# Side-chain swaps in an antibody Fv directed at a bacterial purine NTP pyrophosphatase

The target was a bacterial non-canonical purine NTP pyrophosphatase.

Target sequence: MTNIVYATTNQGKFSEVQKLFAGHNMTIHSVAEYNVNIDVDETGTTLEENAILKAEAYRDAIRGDVIVLGDDTGVEIDALGGEPGIKVRRWKGYKMTDKEIITYAMKRLKDVPENKRTAQFRTVIAVAKRGVATRTFSGILPGRIVAEPHKYREEGLPFQPLFFATEYNQMLYQIHTLPMSEKLAQNIITHRERAVISAIPYLMSVI

Starting Fv: VH: QVQLVQSGAEVKKPGASVKVSCKAFGYTFTGYRMHWVRQAPGQGLEWVGWINANNGNTNYAQKFQGRVTMTRDTSISTAYMELSRLRSDDTAVYYCARNRQYSWDLLIWGQGTMVTVSS VL: DIQMTQSPSSVSASVGDRVTIACRASESVKVLLNWYQQRPGKAPQLLIYAADDLESGVPSRFSGSGSGTDFTLTINSLQPEDFATYYCQQEKGLKLTFGGGTKLEIK

Backbone model:
């Protein structure tokens, strides 16, 4: 039986996928179980490239026959040609504070009417197995960038006060404050969950 | 121009059900939630629940869980609240209210619908 | 559920007075706190949102302050039309909750 390993040290991401896998009678393993210490340089120019780099690096570092999930997430604003994409924290070419990112987003979109400020969060999951070409699966949370940022702030999450998830009629800051049970009761499915769900039939075919 | 217009007053007997309507004007109905808030005579405001006009998802205050059903008809921009197994302490004015575009402060209120449960 | 405690439950004051109304949340709601005014026989009206932002058309004698668990509505130079009941309301959770209300009486 081939183990599926999620190449992340983020406990929130791991827990989210673990709960989703349990609902499909699948088990996800942490990289901590494999005692692997690598630093993956995300040198890709796309979400797909970065997800593949992570998945393949961990696949190659883990001895034995494993299936490794790698991921990357970005914000793609249509009026800005898909910016910031992979470069949210370094949108202007240097590491930016949350305030700088929010201010820059408003500046770049100042002449874009709000109904034209369509955007999406996108997560790409890469599935890497030895002897098989790495495959990618994508999930999106569509929405728009609001004209006036909300005052709510959570450190490290600069798009929470900016992003309105149109299918749920909720700002991202509202969604992120919800317990998992309440997200499930509202049938809120994240971009990461969508990417993982789309990968499940393939995962079932290769384990 | 933005306006919520509710159905008229209702008198019901204990054990019956009531269905109050709230028709929206002047905005994109599916872009918001519709909240329901009630106020018994001489009492404070009590949140009953909301419905997401876009996808129909609901959330109810625990006190009303199992007795309240909120629905909407997007073709006529109308939200509904139905309360079943009525009792005399359900006598109240029932308001619909719409949130602000990007937060849950209740910016637009209907005129209220008096529901009287005769004892 | 997040409980909202308002105090006082009623207050008597004269035209020209400064009145302060307190609202306490059972857990932090950060800035996700709103204030409403309800005149007798009328629907409530939004007064303040996001703890301290005045809604359009609300007189500048009204102000809000606070964050986290403790919030205050202040009315400077009370006017006869301010005779009403005031409610706080949190919006952090899925379920909105109101404070119990503060009735402001003239004299």

All structures and binding outcomes described here were computed, and none was measured.

## CDR-L1 and CDR-H1

The first design changed VL leucine 32 to glutamine (each chain is numbered sequentially). This CDR-L1 leucine lay against target Tyr152 and Tyr173. With the swap, the Fv was predicted to bind less strongly, and the starting design remained the parent. No reliable pose emerged, but a polar amide plausibly suited the aromatic rings less well than leucine did.

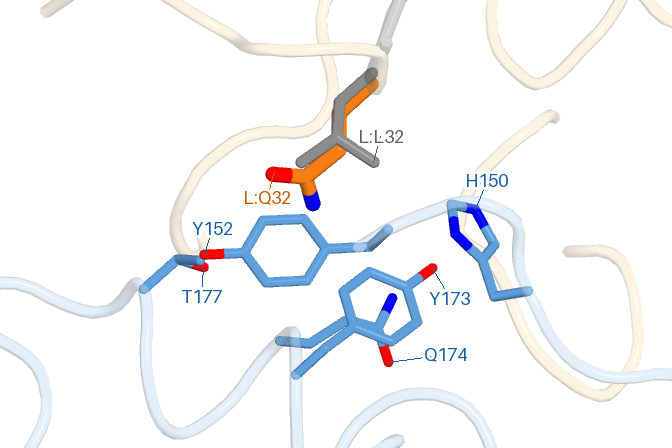
VL leucine 32 to glutamine, with the old side chain in gray, the new one in orange and target residues, including Tyr152 and Tyr173, in blue. Dashes in these pictures mark polar contacts in a single prediction; the text counts only contacts that most of the models share.

In CDR-H1, VH glycine 31 to histidine replaced a residue that only grazed target Phe164 and Asn169. The model suggested that affinity stayed about where it was, and the swap was not kept. Histidine merely brushed target Asn169, apparently adding little, while VH Asn52 lost its hydrogen bonds to that residue and the target Tyr168 backbone.

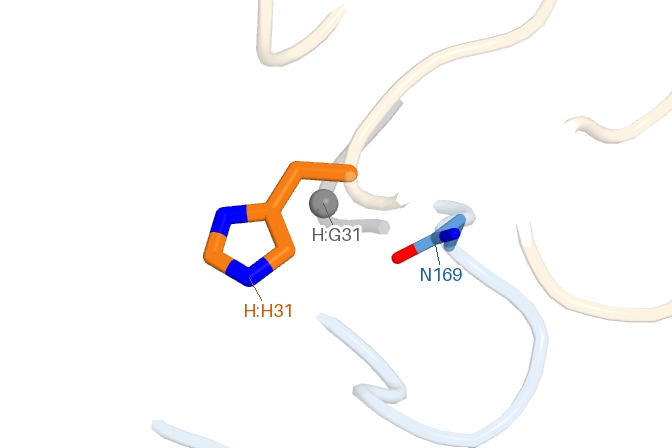
VH glycine 31 to histidine, beside target Asn169.

## CDR-L3

The next swap was VL glutamate 91 to tyrosine, where the glutamate made only marginal contact with target His150 and Tyr173. Relative to the parent, this design was expected to bind better, and it became the new parent. The tyrosine hydrogen-bonded to both residues and rested against target Gln174, although VH Arg33 and VL Leu94 lost some packing. Its rigid ring probably held the hydroxyl within reach of partners that glutamate had scarcely engaged.

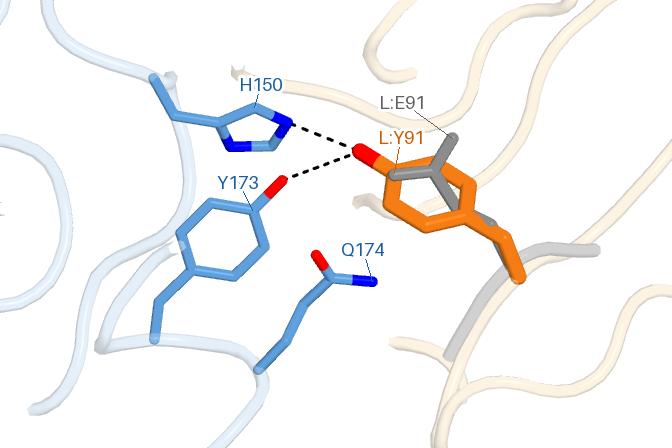
VL glutamate 91 to tyrosine, with target His150, Tyr173 and Gln174.

VL tyrosine 91 to phenylalanine kept the ring beside target Gln174 without the hydroxyl that bonded to target His150 and Tyr173. So edited, the Fv was predicted to bind far less strongly, and tyrosine stayed. The complex could not be modelled with confidence, but because the residues differ only by the hydroxyl, its hydrogen bonding was the likely explanation.

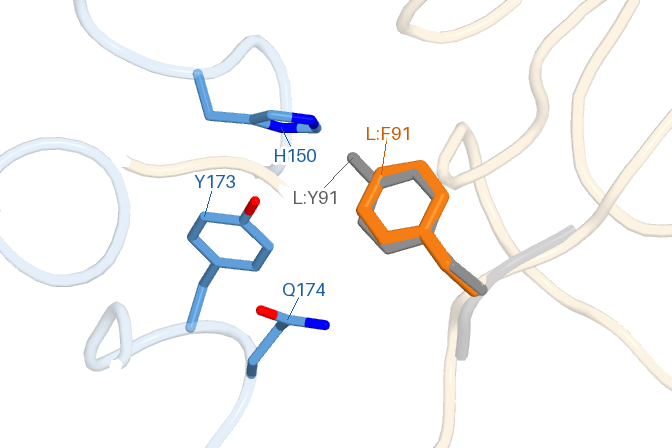
VL tyrosine 91 to phenylalanine, with target His150, Tyr173 and Gln174.

Further along the loop, VL glycine 93 to threonine added a side chain where glycine had lightly touched target Leu178. The model put affinity much lower than before, and the parent was unchanged. Again there was no trustworthy pose. Threonine branches close to the backbone, which this part of the loop may have accommodated poorly.

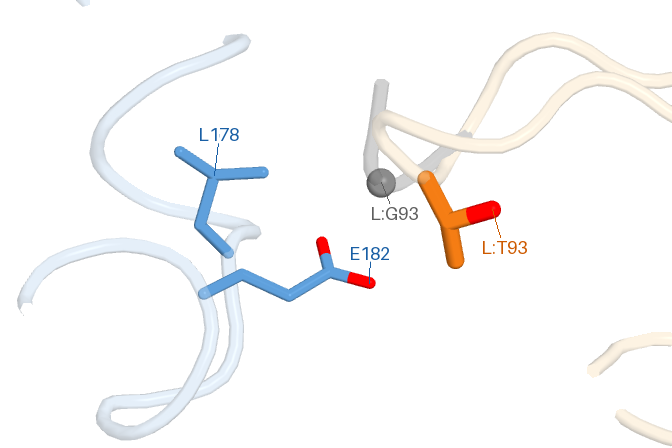
VL glycine 93 to threonine, near target Leu178 and Glu182.

## The loops facing target Asn169 to Gln174

In CDR-H3, VH tryptophan 104 to phenylalanine altered a ring that leaned on target Gln174. By prediction, this design probably bound better than the parent, and it was carried forward. Phenylalanine only skimmed target Gln170 and Gln174, so the contacts did not explain the gain. The smaller ring may have fitted more easily among its neighbours.

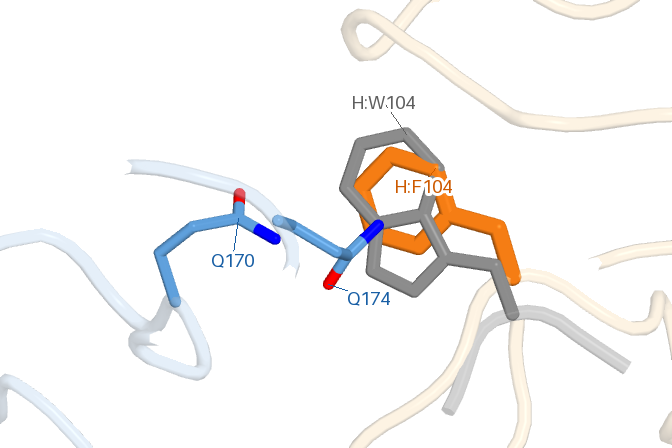
VH tryptophan 104 to phenylalanine, with target Gln170 and Gln174.

VH glycine 31 to alanine revisited a position that, in this parent, just reached target Asn169. The edited Fv was predicted to bind about as strongly, and glycine was retained. Alanine made the same faint contact. Taken with histidine, this suggested that a side chain here had little to engage.

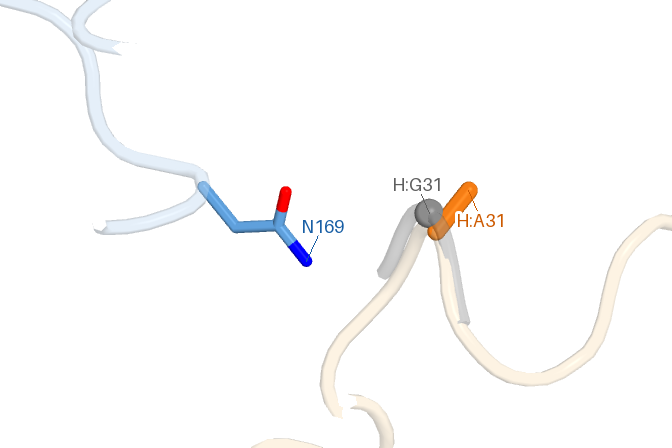
VH glycine 31 to alanine, beside target Asn169.

VL tyrosine 91 to threonine put a short hydroxyl-bearing side chain in place of one that bonded to target His150 and Tyr173 and lay against target Gln174. The model indicated a large fall in affinity, and the swap was dropped. Threonine held no consistent contact with the target. Elsewhere, VL Leu94 shifted its packing, VH Asn57 lost its bond to the target Gln186 backbone, and VL Lys30 gained one to target Tyr152. A hydroxyl seemed to be useful here only with the reach of the ring.

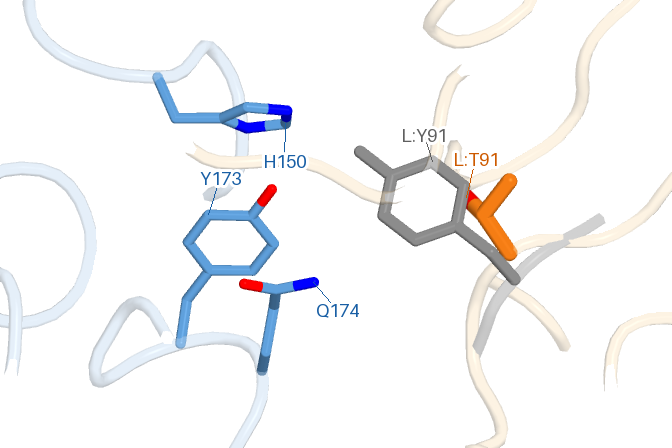
VL tyrosine 91 to threonine, with target His150, Tyr173 and Gln174.

In CDR-H1, VH arginine 33 to isoleucine replaced a residue that hydrogen-bonded to target Gln170 and to the backbone of target Tyr168 and Asn169. Compared with the parent, the design was expected to bind better, and it took the parent's place. Isoleucine settled against target Asn169, while VH Asn52, Asn54 and Asn55 each gained a hydrogen bond to the target Glu167 backbone. Removing the long, charged side chain may have let CDR-H2 sit more closely on the target.

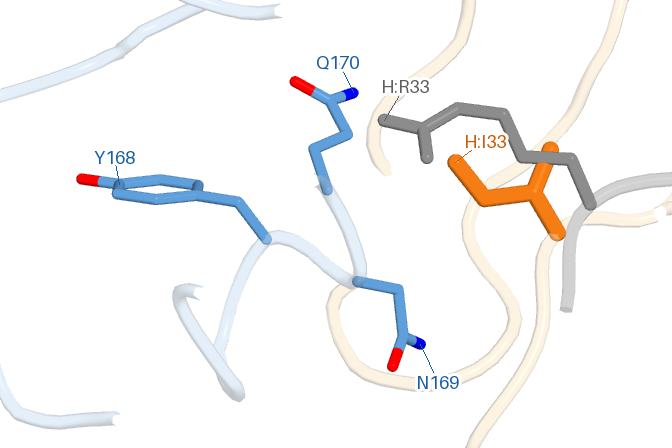
VH arginine 33 to isoleucine, with target Tyr168, Asn169 and Gln170.

## CDR-L3 and CDR-H2

VL glycine 93 to asparagine changed a residue whose backbone now bonded to target Thr177. With this swap, predicted binding was about as strong as before, so glycine stayed. Asparagine traded that bond for packing against target Pro179, and VH Tyr102 gained packing against target Arg144. The position could therefore accept a side chain, consistent with branching having been threonine's difficulty, although the two swaps had different parents.

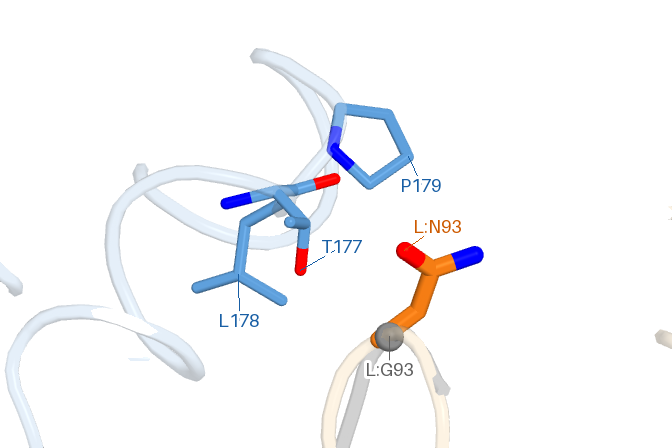
VL glycine 93 to asparagine, with target Thr177, Leu178 and Pro179.

In CDR-H2, VH asparagine 55 to tyrosine exchanged an amide bonded to the target Glu167 backbone for an aromatic ring. The model suggested lower affinity, and the parent stood. Tyrosine lay against target Tyr168, and VH Tyr102 again gained packing against target Arg144, but the original bond disappeared, as did that from VH Asn52 to the target Tyr168 backbone. The added packing apparently did not repay the lost hydrogen bonds.

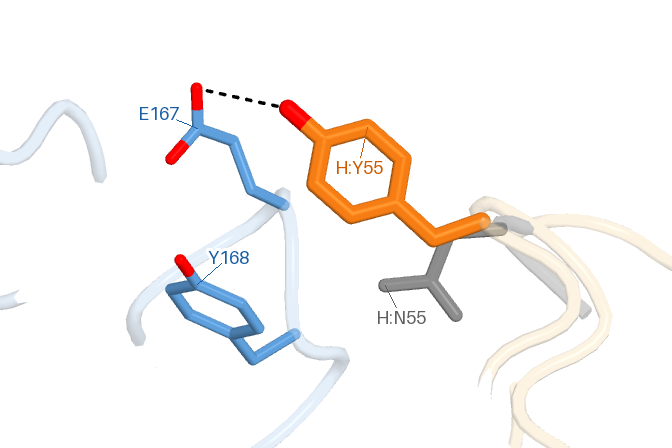
VH asparagine 55 to tyrosine, with target Glu167 and Tyr168.

VH asparagine 52 to tyrosine made the same exchange at a residue bonded to target Asn169 and to the backbone of target Glu167 and Tyr168. Relative to the parent, this design was computed to bind far worse, and it was set aside. Tyrosine packed against target Asn169 but made none of those bonds. VH Thr30 lost its bond to that residue, VH Ile33 its packing there, and VH Asn54 its bond to the target backbone. The bulky ring probably disrupted the whole network, which a new bond between VH Asn59 and target Glu182 could not offset.

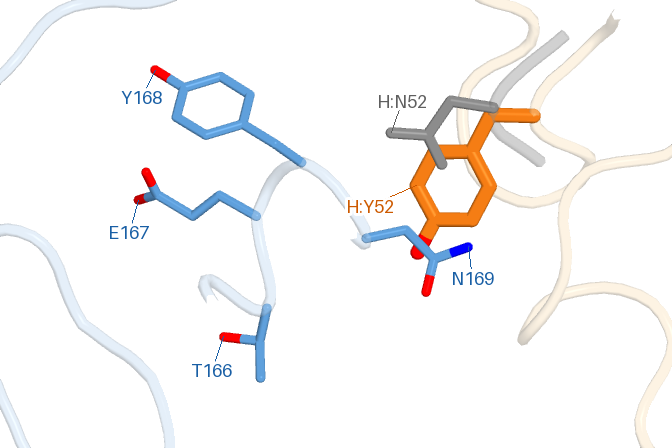
VH asparagine 52 to tyrosine, with target Thr166, Glu167, Tyr168 and Asn169.

## CDR-H3 and CDR-L3 around target Tyr173

Another design changed VH tyrosine 102 to histidine. This CDR-H3 tyrosine hydrogen-bonded to target Glu114 and Arg144, nestled among target Glu114, Val146, Phe164 and Met171, and bonded through its backbone to target Tyr173. The edited Fv was predicted to bind about as strongly, and the swap was not adopted. Histidine lost contact with target Glu114 but preserved the rest, suggesting that a smaller polar ring could do much the same work.

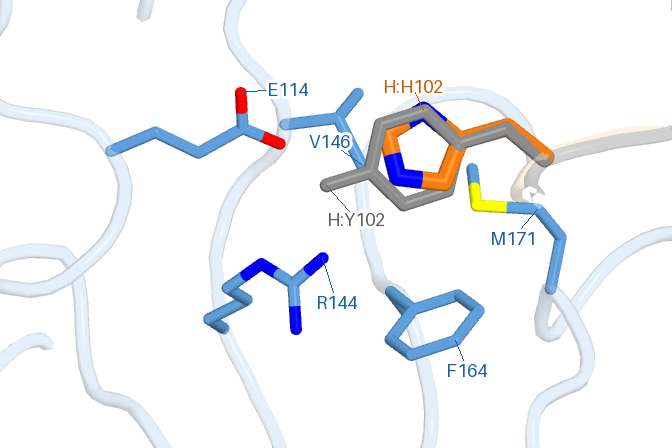
VH tyrosine 102 to histidine, with target Glu114, Arg144, Val146, Phe164 and Met171.

VL tyrosine 91 to leucine introduced an aliphatic side chain where tyrosine now both bonded to and packed against target Tyr173. Modelled affinity was lower than before, and tyrosine was kept. Leucine found no stable target contact, and VH Gln101, VL Val31 and VL Lys92 lost packing against target Phe164, Tyr152 and Thr177, respectively. As with phenylalanine, hydrophobic bulk alone appeared insufficient.

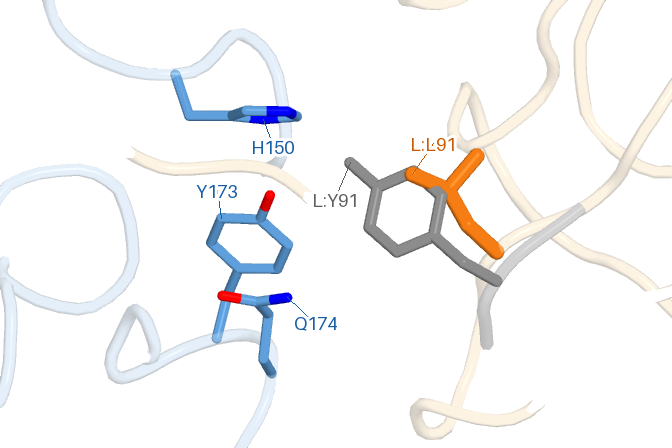
VL tyrosine 91 to leucine, with target His150, Tyr173 and Gln174.

## The whole interface

The best design combined VL glutamate 91 to tyrosine, VH tryptophan 104 to phenylalanine and VH arginine 33 to isoleucine. It was predicted to bind far better than the starting Fv, and its interface was modelled with confidence.

Final Fv: VH: QVQLVQSGAEVKKPGASVKVSCKAFGYTFTGYIMHWVRQAPGQGLEWVGWINANNGNTNYAQKFQGRVTMTRDTSISTAYMELSRLRSDDTAVYYCARNRQYSFDLLIWGQGTMVTVSS VL: DIQMTQSPSSVSASVGDRVTIACRASESVKVLLNWYQQRPGKAPQLLIYAADDLESGVPSRFSGSGSGTDFTLTINSLQPEDFATYYCQQYKGLKLTFGGGTKLEIK

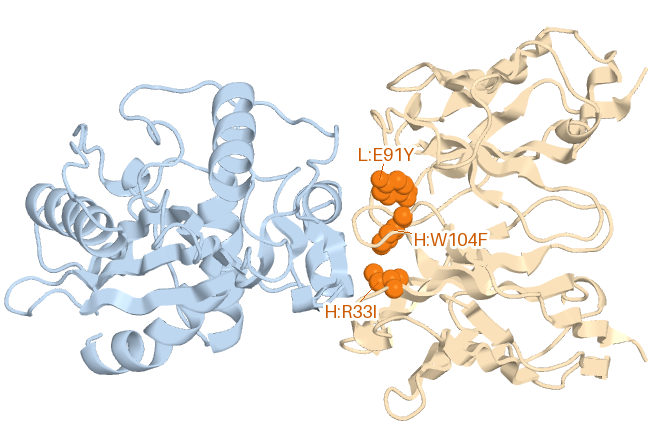
The final complex, with the target in pale blue, the Fv in pale orange and the side chains that differ from the start as orange spheres.

The predictions favored tyrosine at VL 91, where both ring and hydroxyl seemed necessary to engage target Tyr173, and nonpolar leucine at VL 32 against target Tyr152 and Tyr173. Along target Glu167 to Asn169, they favored small hydrogen-bonding amides at VH 52 and 55, with isoleucine rather than arginine at VH 33. In CDR-H3, phenylalanine was preferred to tryptophan at VH 104, while either tyrosine or histidine at VH 102 suited the patch formed by target Arg144, Val146, Phe164 and Met171. VL Asp52 and Asp53 formed salt bridges with target Lys151, but were never varied.

VH 31 accepted alanine or histidine, and VL 93 asparagine, without predicted benefit. The predictions argued against glutamine at VL 32, threonine at VL 93, bulky tyrosine at VH 52 or 55, and side chains at VL 91 that lacked either the reach or the hydroxyl of tyrosine.